# Designing an antibody against an archaeal HEPN domain

The site on this HEPN domain-containing protein, from a Candidatus Bathyarchaeota archaeon, poses a problem of mixed chemistry. Its helices and loops present serines, charges of both signs and scattered hydrophobic side chains. A binder has to cover the nonpolar patches while replacing the hydrogen bonds that polar groups would otherwise make with water.

Target sequence: MEPALRGIIEKVIDEELSDDKLGSNHSVFNAFKDRGLIDSVSSAMFGRVYMRAYQAWLDYKASHAEEPRPEEAVELVRIFETRAIEIKSKITGIASL

Starting antibody Fv: VH: EVQLVQSGAEVKKPGSSVKVSCKASGGTSDSYSYSWVRQAPGQGLEWMGVILPGFGTANYAQKFQGRVTITADESTSTAYMELSSLRSEDTAVYYCARVDKDKKTKRKSTYWGQGTLVTVSS VL: NFMLTQPHSVSESPGKTVTISCTRSSGIIVLAPVQWYQQRPGSAPTTVIYDNDNRQSGVPDRFSGSIDSSSNSASLTISGLKTEDEADYYCQSFDLNTDENVFGGGTKLTVL

Modelled complex:
């Protein structure tokens, strides 16, 4: 993917990992877990970070009149694999002792 | 510096409930949480649950799900833990712990209450 | 849930160095930061190390934490041992599958 798009995706990931975003999302998903709708708050939070980055990718392509490319989807997953330790550590930090 | 002061020791009968308070003084962190941890006599530490007061919902260890309720009152800087359907194996010292995060330095600080002994006996 | 396994007891002489291990039974230890707590007899726990290797404010720099991903373990190292270090030490990490904090069984440190 081009550097400008990658930069936008990385920035969206960084914003979703802010304490304010993680805290509010934790509250929502914890309510879902308490009601039995999900089994893992941490997994739901990880999925939300991914979906925000996914939406940023699609919004970028649409705003440039471009079609999303299959190799870009692979690269998006690779960004998350590369940042998995960071993302999971920040997510656990919300409710960890 | 945050100081946590817990309510006094309690003696309870099986089947009853107990509510322990944890009052915080000091501290100016925008991001903080309260956890409850218990310790049975001669045993290790056991985590019970956490609340993020600004967001109002708690997460509980599965072992205590359905018996424990953790709440917080931001106006009085006080957290509460209520454990119902008490049994003799619930005899323990109950600790509150507060985790503060400093937005500027990213430093994490954990403060512990003095503990509250809850004895469950017939 | 996973387990955190610590030795039941360790001992060493004043001025020496001791290392307390904490091995995670399942999952990958680097995915969830490890904390270390000290508890002196009759006292509440205090936090020594947070997020693997950071000392809490006021903790002497002779206390250090580390992670060994190849053995899936964390370690607390105390150099220049003092008699005041005699205490129980607990490691703790987070279970991403159950959203629970998990403590190790604790290690009694004796300073002979």
């Amino acid at each position: 993917m081009e550097p400008a798009l990658r930069g936008i995706i990385e920035k969206v990931i960084d914003e979703e990992l802010s304490d304010d975003k993680l805290g509010s999302n934790h509250s929502v998903f914890n309510a879902f877990k308490d009601r039995g709708l999900i089994d893992s708050v941490s997994s739901a939070m990880f999925g939300r970070v991914y979906m925000r980055a996914y939406q940023a990718w699609l919004d970028y392509k649409a705003s440039h009149a471009e079609e999303p490319r299959p190799e870009e989807a692979v690269e998006l997953v690779r960004i998350f694999e590369t940042r998995a330790i960071e993302i999971k550590s920040k997510i656990t930090g919300i409710a960890s002792l | 510096e945050v100081q946590l002061v817990q309510s006094g020791a309690e003696v309870k009968k099986p089947g009853s409930s107990v509510k322990v308070s944890c009052k915080a003084s000091g501290g100016t962190s925008d991001s903080y949480s309260y956890s409850w941890v218990r310790q049975a006599p001669g045993q290790g530490l056991e985590w019970m649950g956490v609340i993020l007061p600004g967001f109002g919902t708690a997460n509980y260890a599965q072992k205590f799900q359905g018996r424990v309720t953790i709440t917080a009152d931001e106006s009085t800087s006080t957290a509460y833990m209520e454990l119902s359907s008490l049994r003799s194996e619930d005899t323990a010292v109950y600790y509150c712990a507060r985790v503060d995060k400093d937005k500027k330095t990213k430093r994490k600080s954990t403060y512990w209450g003095q503990g509250t002994l809850v004895t469950v006996s017939s | 849930n996973f387990m955190l396994t610590q030795p039941h007891s360790v001992s060493e002489s004043p001025g020496k160095t001791v290392t307390i291990s904490c091995t995670r039974s399942s999952g990958i230890i680097v995915l969830a930061p490890v904390q270390w707590y000290q508890q002196r007899p009759g006292s509440a726990p205090t936090t020594v190390i947070y997020d693997n290797d950071n000392r809490q404010s006021g903790v002497p720099d002779r206390f250090s934490g580390s992670i060994d991903s190849s053995s899936n373990s964390a370690s607390l190292t105390i150099s220049g041992l003092k008699t005041e270090d005699e205490a129980d030490y607990y490691c703790q990490s987070f279970d991403l599958n159950t959203d629970e904090n998990v403590f190790g069984g604790g290690t009694k440190l004796t300073v002979l």

Antibody residues carry H: for the heavy chain or L: for the light chain, and target residues have no prefix. Numbering is sequential along each chain. All structures, and all verdicts on how a mutation affects binding, come from computation rather than measurement.

1. The first candidate combines H:Ala97Gln with L:Asn101Leu, and predicted binding is far weaker. In the starting design, L:Asn101 hydrogen-bonds to the backbone of Ala95 and Leu97, while H:Ala97 only grazes Leu97. A leucine side chain cannot make those bonds, and glutamine may crowd the target's C-terminus. The candidate cannot be placed reliably on the target, so both explanations are inferences.

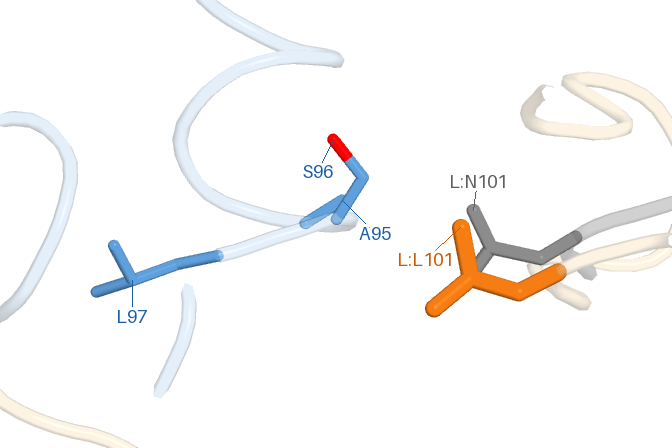
Close-up of L:Asn101Leu, with the old side chain gray, the new one orange, and target residues Ala95, Ser96 and Leu97 blue. Throughout, dashed lines are the polar contacts of just the one model drawn; only those that persist from model to model count as bonds in the text.

2. H:Phe55Lys with L:Gln35Ile ranks far worse than the starting design. H:Phe55 originally lies against Gly23, Ser24 and Ser27, and L:Gln35 hydrogen-bonds to the Leu97 backbone. No dependable bound arrangement emerges for the candidate. Trading a flat ring for a flexible charge could be costly, as could removing a polar partner for the backbone.

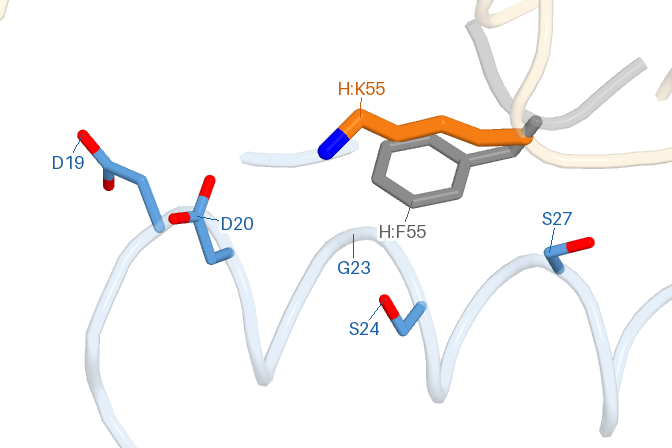
H:Phe55Lys is shown with target residues Asp19, Asp20, Gly23, Ser24 and Ser27.

3. Together, H:Ala97Met and L:Gln92Ile are predicted to weaken binding. Both original residues sit at the edge of contact with Leu97, and L:Gln92 also brushes Ser96. There may be little room here for a long methionine or a branched isoleucine, but the candidate's placement is too uncertain to tell.

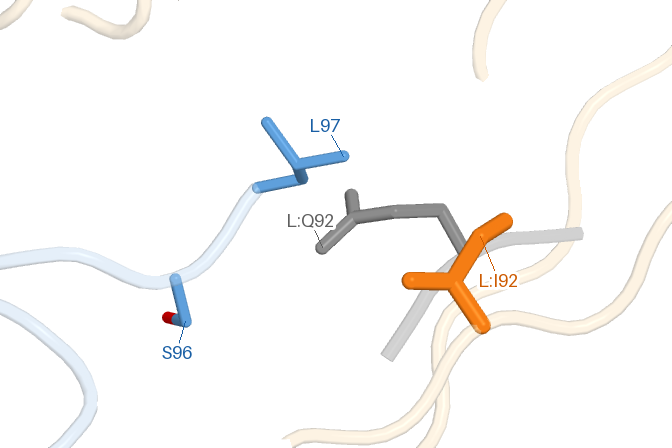
L:Gln92Ile is shown beside target residues Ser96 and Leu97.

4. H:Phe55Leu with H:Thr57Ser leaves predicted binding about the same. H:Leu55 keeps the packing against Gly23, loses Ser24 and hydrogen-bonds to Ser27 through its own backbone. H:Ser57 rests against Asn30 instead of bonding to Ser27. This helix face seems to tolerate smaller residues of similar character, and the starting design remains the best so far.

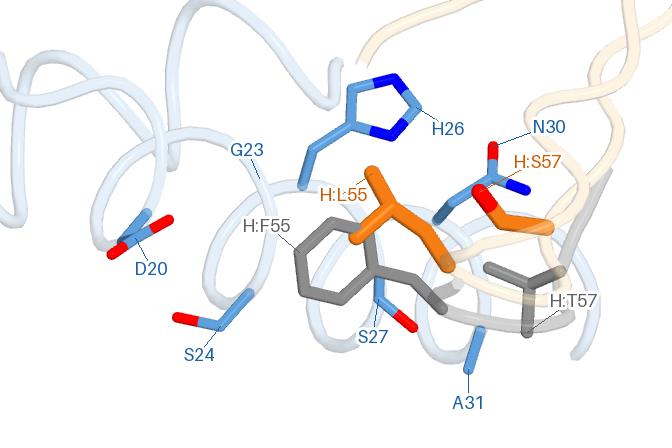
H:Phe55Leu and H:Thr57Ser are shown with target residues including Gly23, Ser24, Ser27 and Asn30.

5. With L:Leu96Tyr, the modelled interaction is essentially unchanged. Tyrosine preserves the backbone hydrogen bond to Ser40 and the packing against Ser42, Lys88 and Thr92, and adds a bond to the Lys88 backbone. A new hydrogen bond may only repay the cost of displacing water. The mutation is not kept.

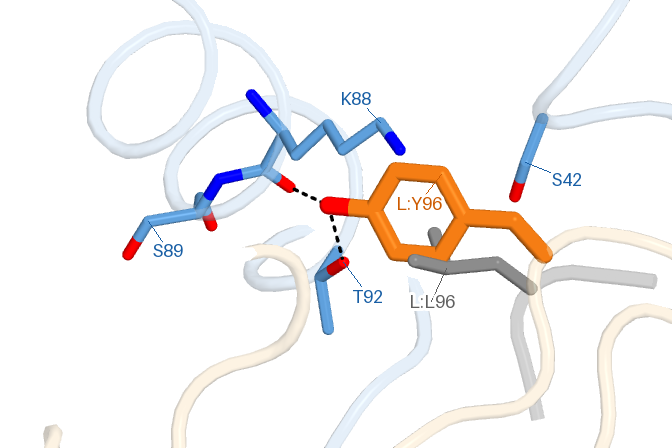
L:Leu96Tyr is shown among target residues Ser42, Lys88, Ser89 and Thr92.

6. H:Thr57Ser with H:Lys103His is predicted to strengthen binding. H:Ser57 now hydrogen-bonds to His26 and leans on Ser27, the threonine's former bonding partner. H:Lys103 scarcely reaches Asp20, and its replacement has no lasting contact. Elsewhere, L:Val30 loses Ile85. The His26 bond may help, but the same serine appears in candidate 4 without a gain, so credit cannot be assigned. Both mutations are carried forward.

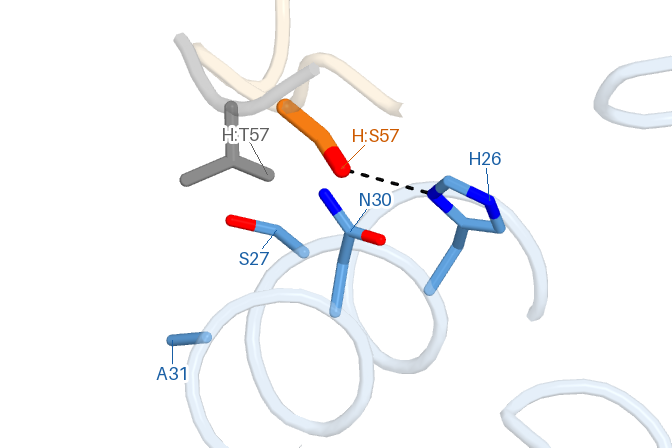
H:Thr57Ser is shown with target residues His26, Ser27, Asn30 and Ala31.

7. H:Leu52Asn with H:Phe55Asn ranks worse than candidate 6, the best design so far. H:Leu52 covers His26 and Ile94, and H:Phe55 spans Asp20, Gly23 and Ser24. The asparagines lose this packing, leaving a faint touch on Ser27, and the bond from H:Ser57 to His26 also goes. Small polar amides probably cover this surface less well than hydrophobic side chains.

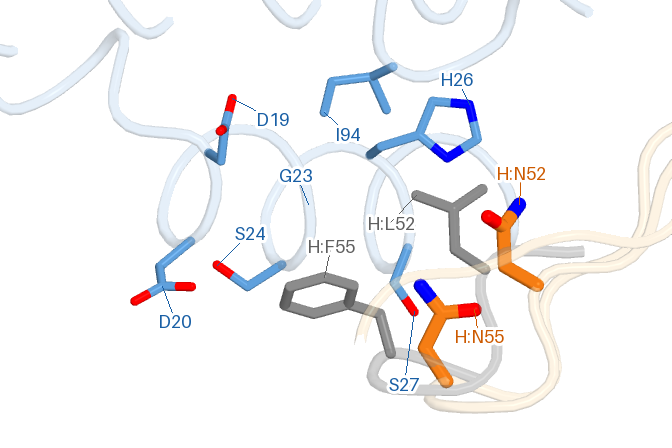
H:Leu52Asn and H:Phe55Asn are shown with target residues including Gly23, His26, Ser27 and Ile94.

8. H:Val50Phe makes little difference to predicted binding. Where valine just reaches Ala95, the ring presses against both Ala95 and His26. Other contacts appear, including a bond from H:Ser57 to Asn30, while H:Phe55 loses Asp20. The position evidently has room, but the added contacts bring no clear benefit, and valine stays.

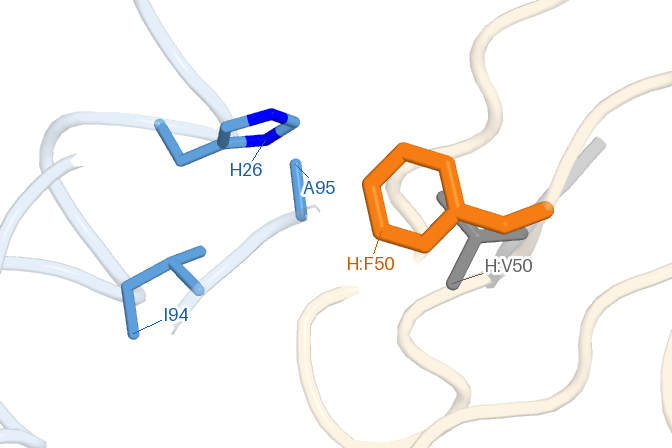
H:Val50Phe is shown near target residues His26, Ile94 and Ala95.

9. L:Asp99Met and L:Asn101Gln are predicted to destabilize the complex greatly. L:Asp99 forms a salt bridge with Lys33 and hydrogen-bonds to Ser42 and the backbone of Val41 and Ser42. Methionine cannot reproduce that carboxylate network, and glutamine may overshoot the Ala95 and Leu97 backbone groups that L:Asn101 meets. With no trustworthy bound structure, these remain inferences.

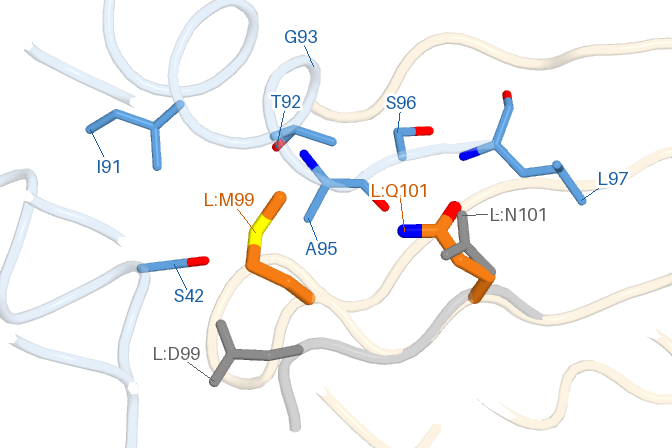
L:Asp99Met and L:Asn101Gln are laid onto the earlier design's pose, with target residues including Ser42, Ala95 and Leu97.

10. Under H:Lys101Phe, the modelled interaction gets weaker. Lysine makes a salt bridge with Asp19 and a hydrogen bond to the Gly93 backbone, whereas phenylalanine merely skims Ile94. H:Ser33 and H:Asn59 gain contacts, but H:Phe55 and H:Ser57 lose some. Removing the positive charge near Asp19 is a likely cause.

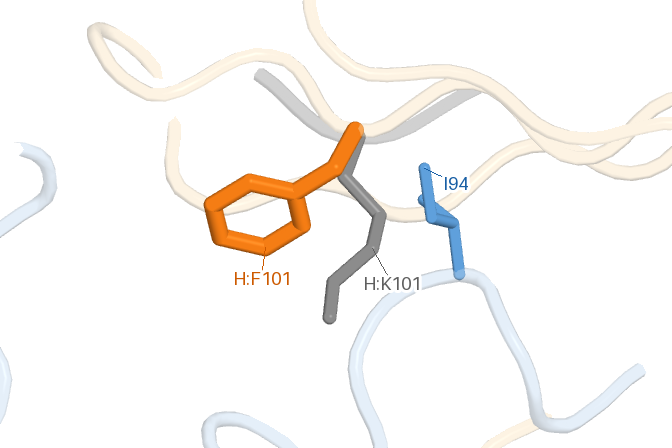
H:Lys101Phe is shown with target residue Ile94, the old binder laid onto the new pose.

11. With L:Leu96Asp, predicted binding is stronger. The backbone bond to Ser40 persists, while packing against Thr92 gives way to a salt bridge with Lys88. Since tyrosine does no better than leucine here, the gain probably comes from complementary charge. This candidate becomes the best design so far.

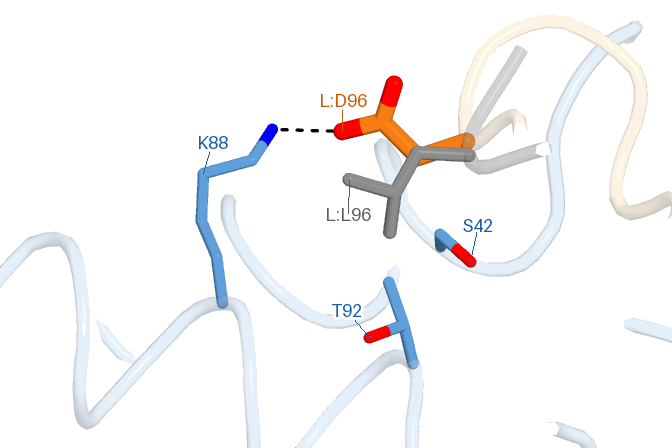
L:Leu96Asp is shown with target residues Ser42, Lys88 and Thr92.

12. H:Thr110Ala with L:Asn97Ser ranks better than candidate 11. The threonine has no stable target contact, but alanine nestles against Leu97. L:Ser97, like the asparagine, only brushes Asp39 and Ser40. Meanwhile H:Lys108 trades its bond to the Leu97 backbone for a salt bridge with Asp19, and hydrogen bonds from H:Ser31 to Asp19 and L:Asn101 to Ser96 disappear. A closer fit around Leu97 is plausible, although neither mutation is tested alone. Both are carried forward.

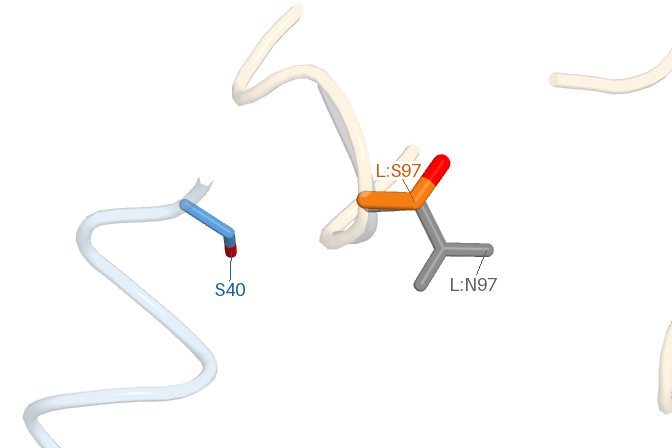
L:Asn97Ser is shown beside target residue Ser40.

13. H:Ser35Phe with H:Leu52Lys is predicted to weaken binding sharply. H:Phe35 extends the serine's contact with Leu97 to Ala95 and Ser96, but H:Lys52 abandons His26 and Ile94, and H:Phe55 loses Asp20 and Ser24. As in candidate 7, lost hydrophobic cover may be responsible, though the new ring could also crowd the target's tail.

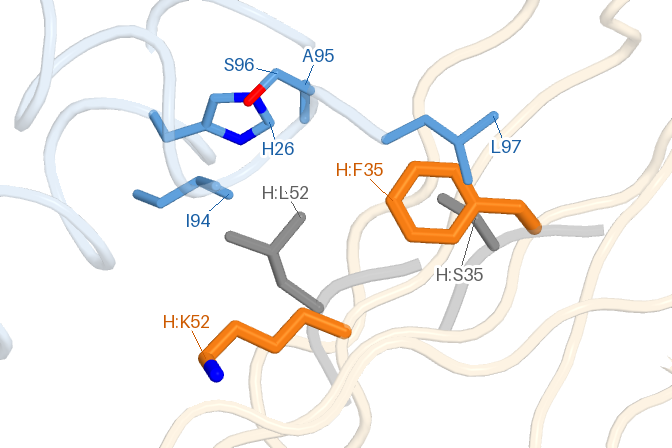
H:Ser35Phe and H:Leu52Lys are shown with target residues His26, Ile94, Ala95, Ser96 and Leu97.

14. H:Val50Leu and L:Asn101Gln are predicted to destabilize the complex. H:Leu50 meets Ala95 as valine does. L:Gln101 keeps the bond to the Ala95 backbone but loses the one to Leu97, and L:Phe94 slips off Ala95. Because even phenylalanine is tolerated in place of H:Val50, the longer amide is the likelier cause, though the pairing leaves this unproven.

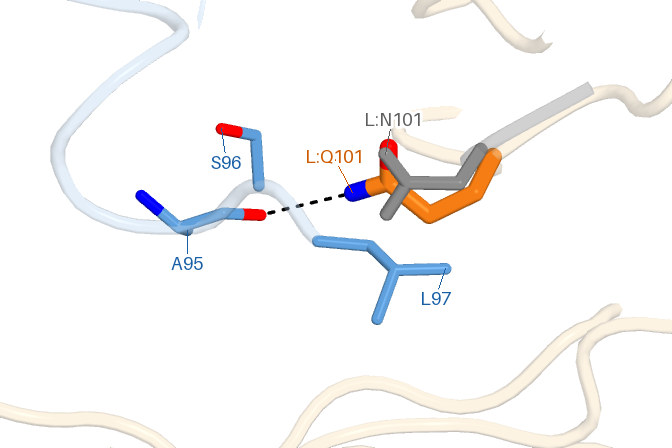
L:Asn101Gln is shown alongside target residues Ala95, Ser96 and Leu97.

15. H:Asp100Glu with L:Leu31Phe ranks about level with the best design so far. Neither acidic residue engages the target steadily. L:Phe31 retains Ile85 and Lys88 and also reaches Ala84, while H:Ser31 and H:Lys101 gain polar contacts with Asp19. The contacts do not explain why nothing improves, and neither mutation is kept.

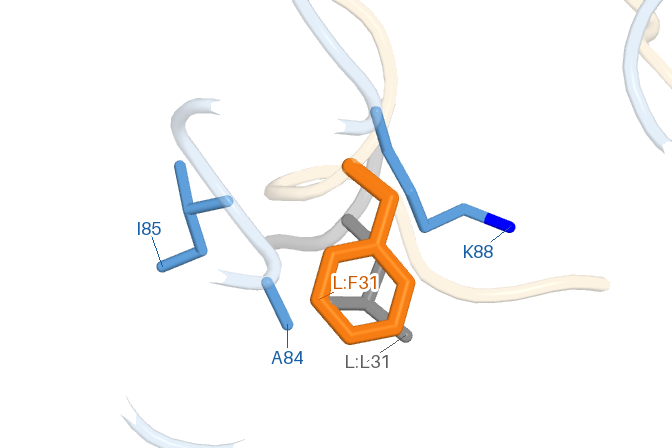
L:Leu31Phe is shown with target residues Ala84, Ile85 and Lys88.

16. With H:Ser31Tyr and L:Asp99Tyr, the modelled interaction gets much weaker. H:Tyr31 leaves Asp19 and hardly reaches Ile94, while L:Tyr99 loses the whole network with Lys33, Ser40, Val41 and Ser42. The antibody shifts on the target, and the salt bridge from H:Lys108 to Asp19 breaks. A bulky neutral ring probably cannot replace the compact carboxylate, although either mutation may contribute.

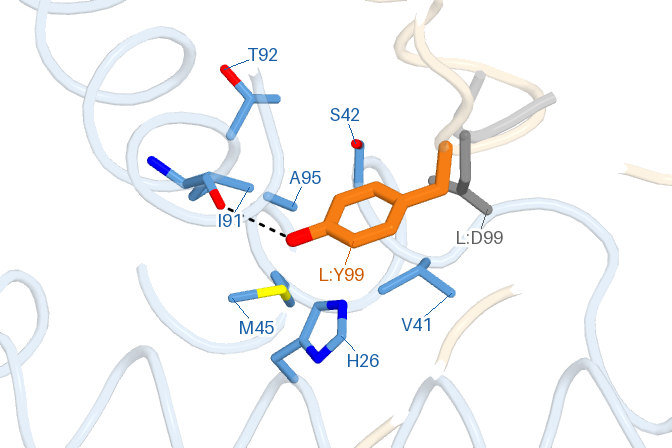
L:Asp99Tyr is shown with target residues including His26, Val41, Ser42 and Thr92.

The best design overall is candidate 12, which carries H:Thr57Ser, H:Lys103His, H:Thr110Ala, L:Leu96Asp and L:Asn97Ser. Its predicted binding is far stronger than that of the starting design, and its interface is modelled with confidence.

Final sequence: VH: EVQLVQSGAEVKKPGSSVKVSCKASGGTSDSYSYSWVRQAPGQGLEWMGVILPGFGSANYAQKFQGRVTITADESTSTAYMELSSLRSEDTAVYYCARVDKDHKTKRKSAYWGQGTLVTVSS VL: NFMLTQPHSVSESPGKTVTISCTRSSGIIVLAPVQWYQQRPGSAPTTVIYDNDNRQSGVPDRFSGSIDSSSNSASLTISGLKTEDEADYYCQSFDDSTDENVFGGGTKLTVL

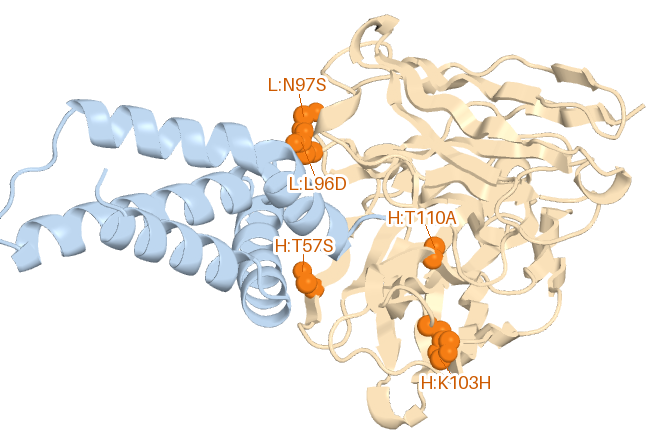
The final complex is shown with the target pale blue, the antibody pale orange and side chains that differ from the start as orange spheres.

The predictions favor a binder that cradles the target's C-terminal Leu97. H:Trp47, H:Val99, H:Ala110 and L:Phe103 provide nonpolar contact, while the amides of L:Gln35 and L:Asn101 hydrogen-bond to its backbone. Small residues seem preferable at H:Ser35 and H:Ala97. Against the neighboring helix, the favored arrangement is hydrophobic cover from H:Leu52 and H:Phe55, with a small hydroxyl side chain at H:Ser57.

They also favor matched charges: L:Asp99 facing Lys33, L:Asp96 facing Lys88, and H:Lys101 and H:Lys108 near Asp19. Single mutations support the choices of L:Asp96 and H:Lys101, while the rest of this advice rests on paired mutations and modelled contacts. On that evidence, avoid adding bulk close to Leu97, lengthening or removing the L:Asn101 amide, replacing the L:Asp99 carboxylate, or putting polar side chains in place of H:Leu52 and H:Phe55.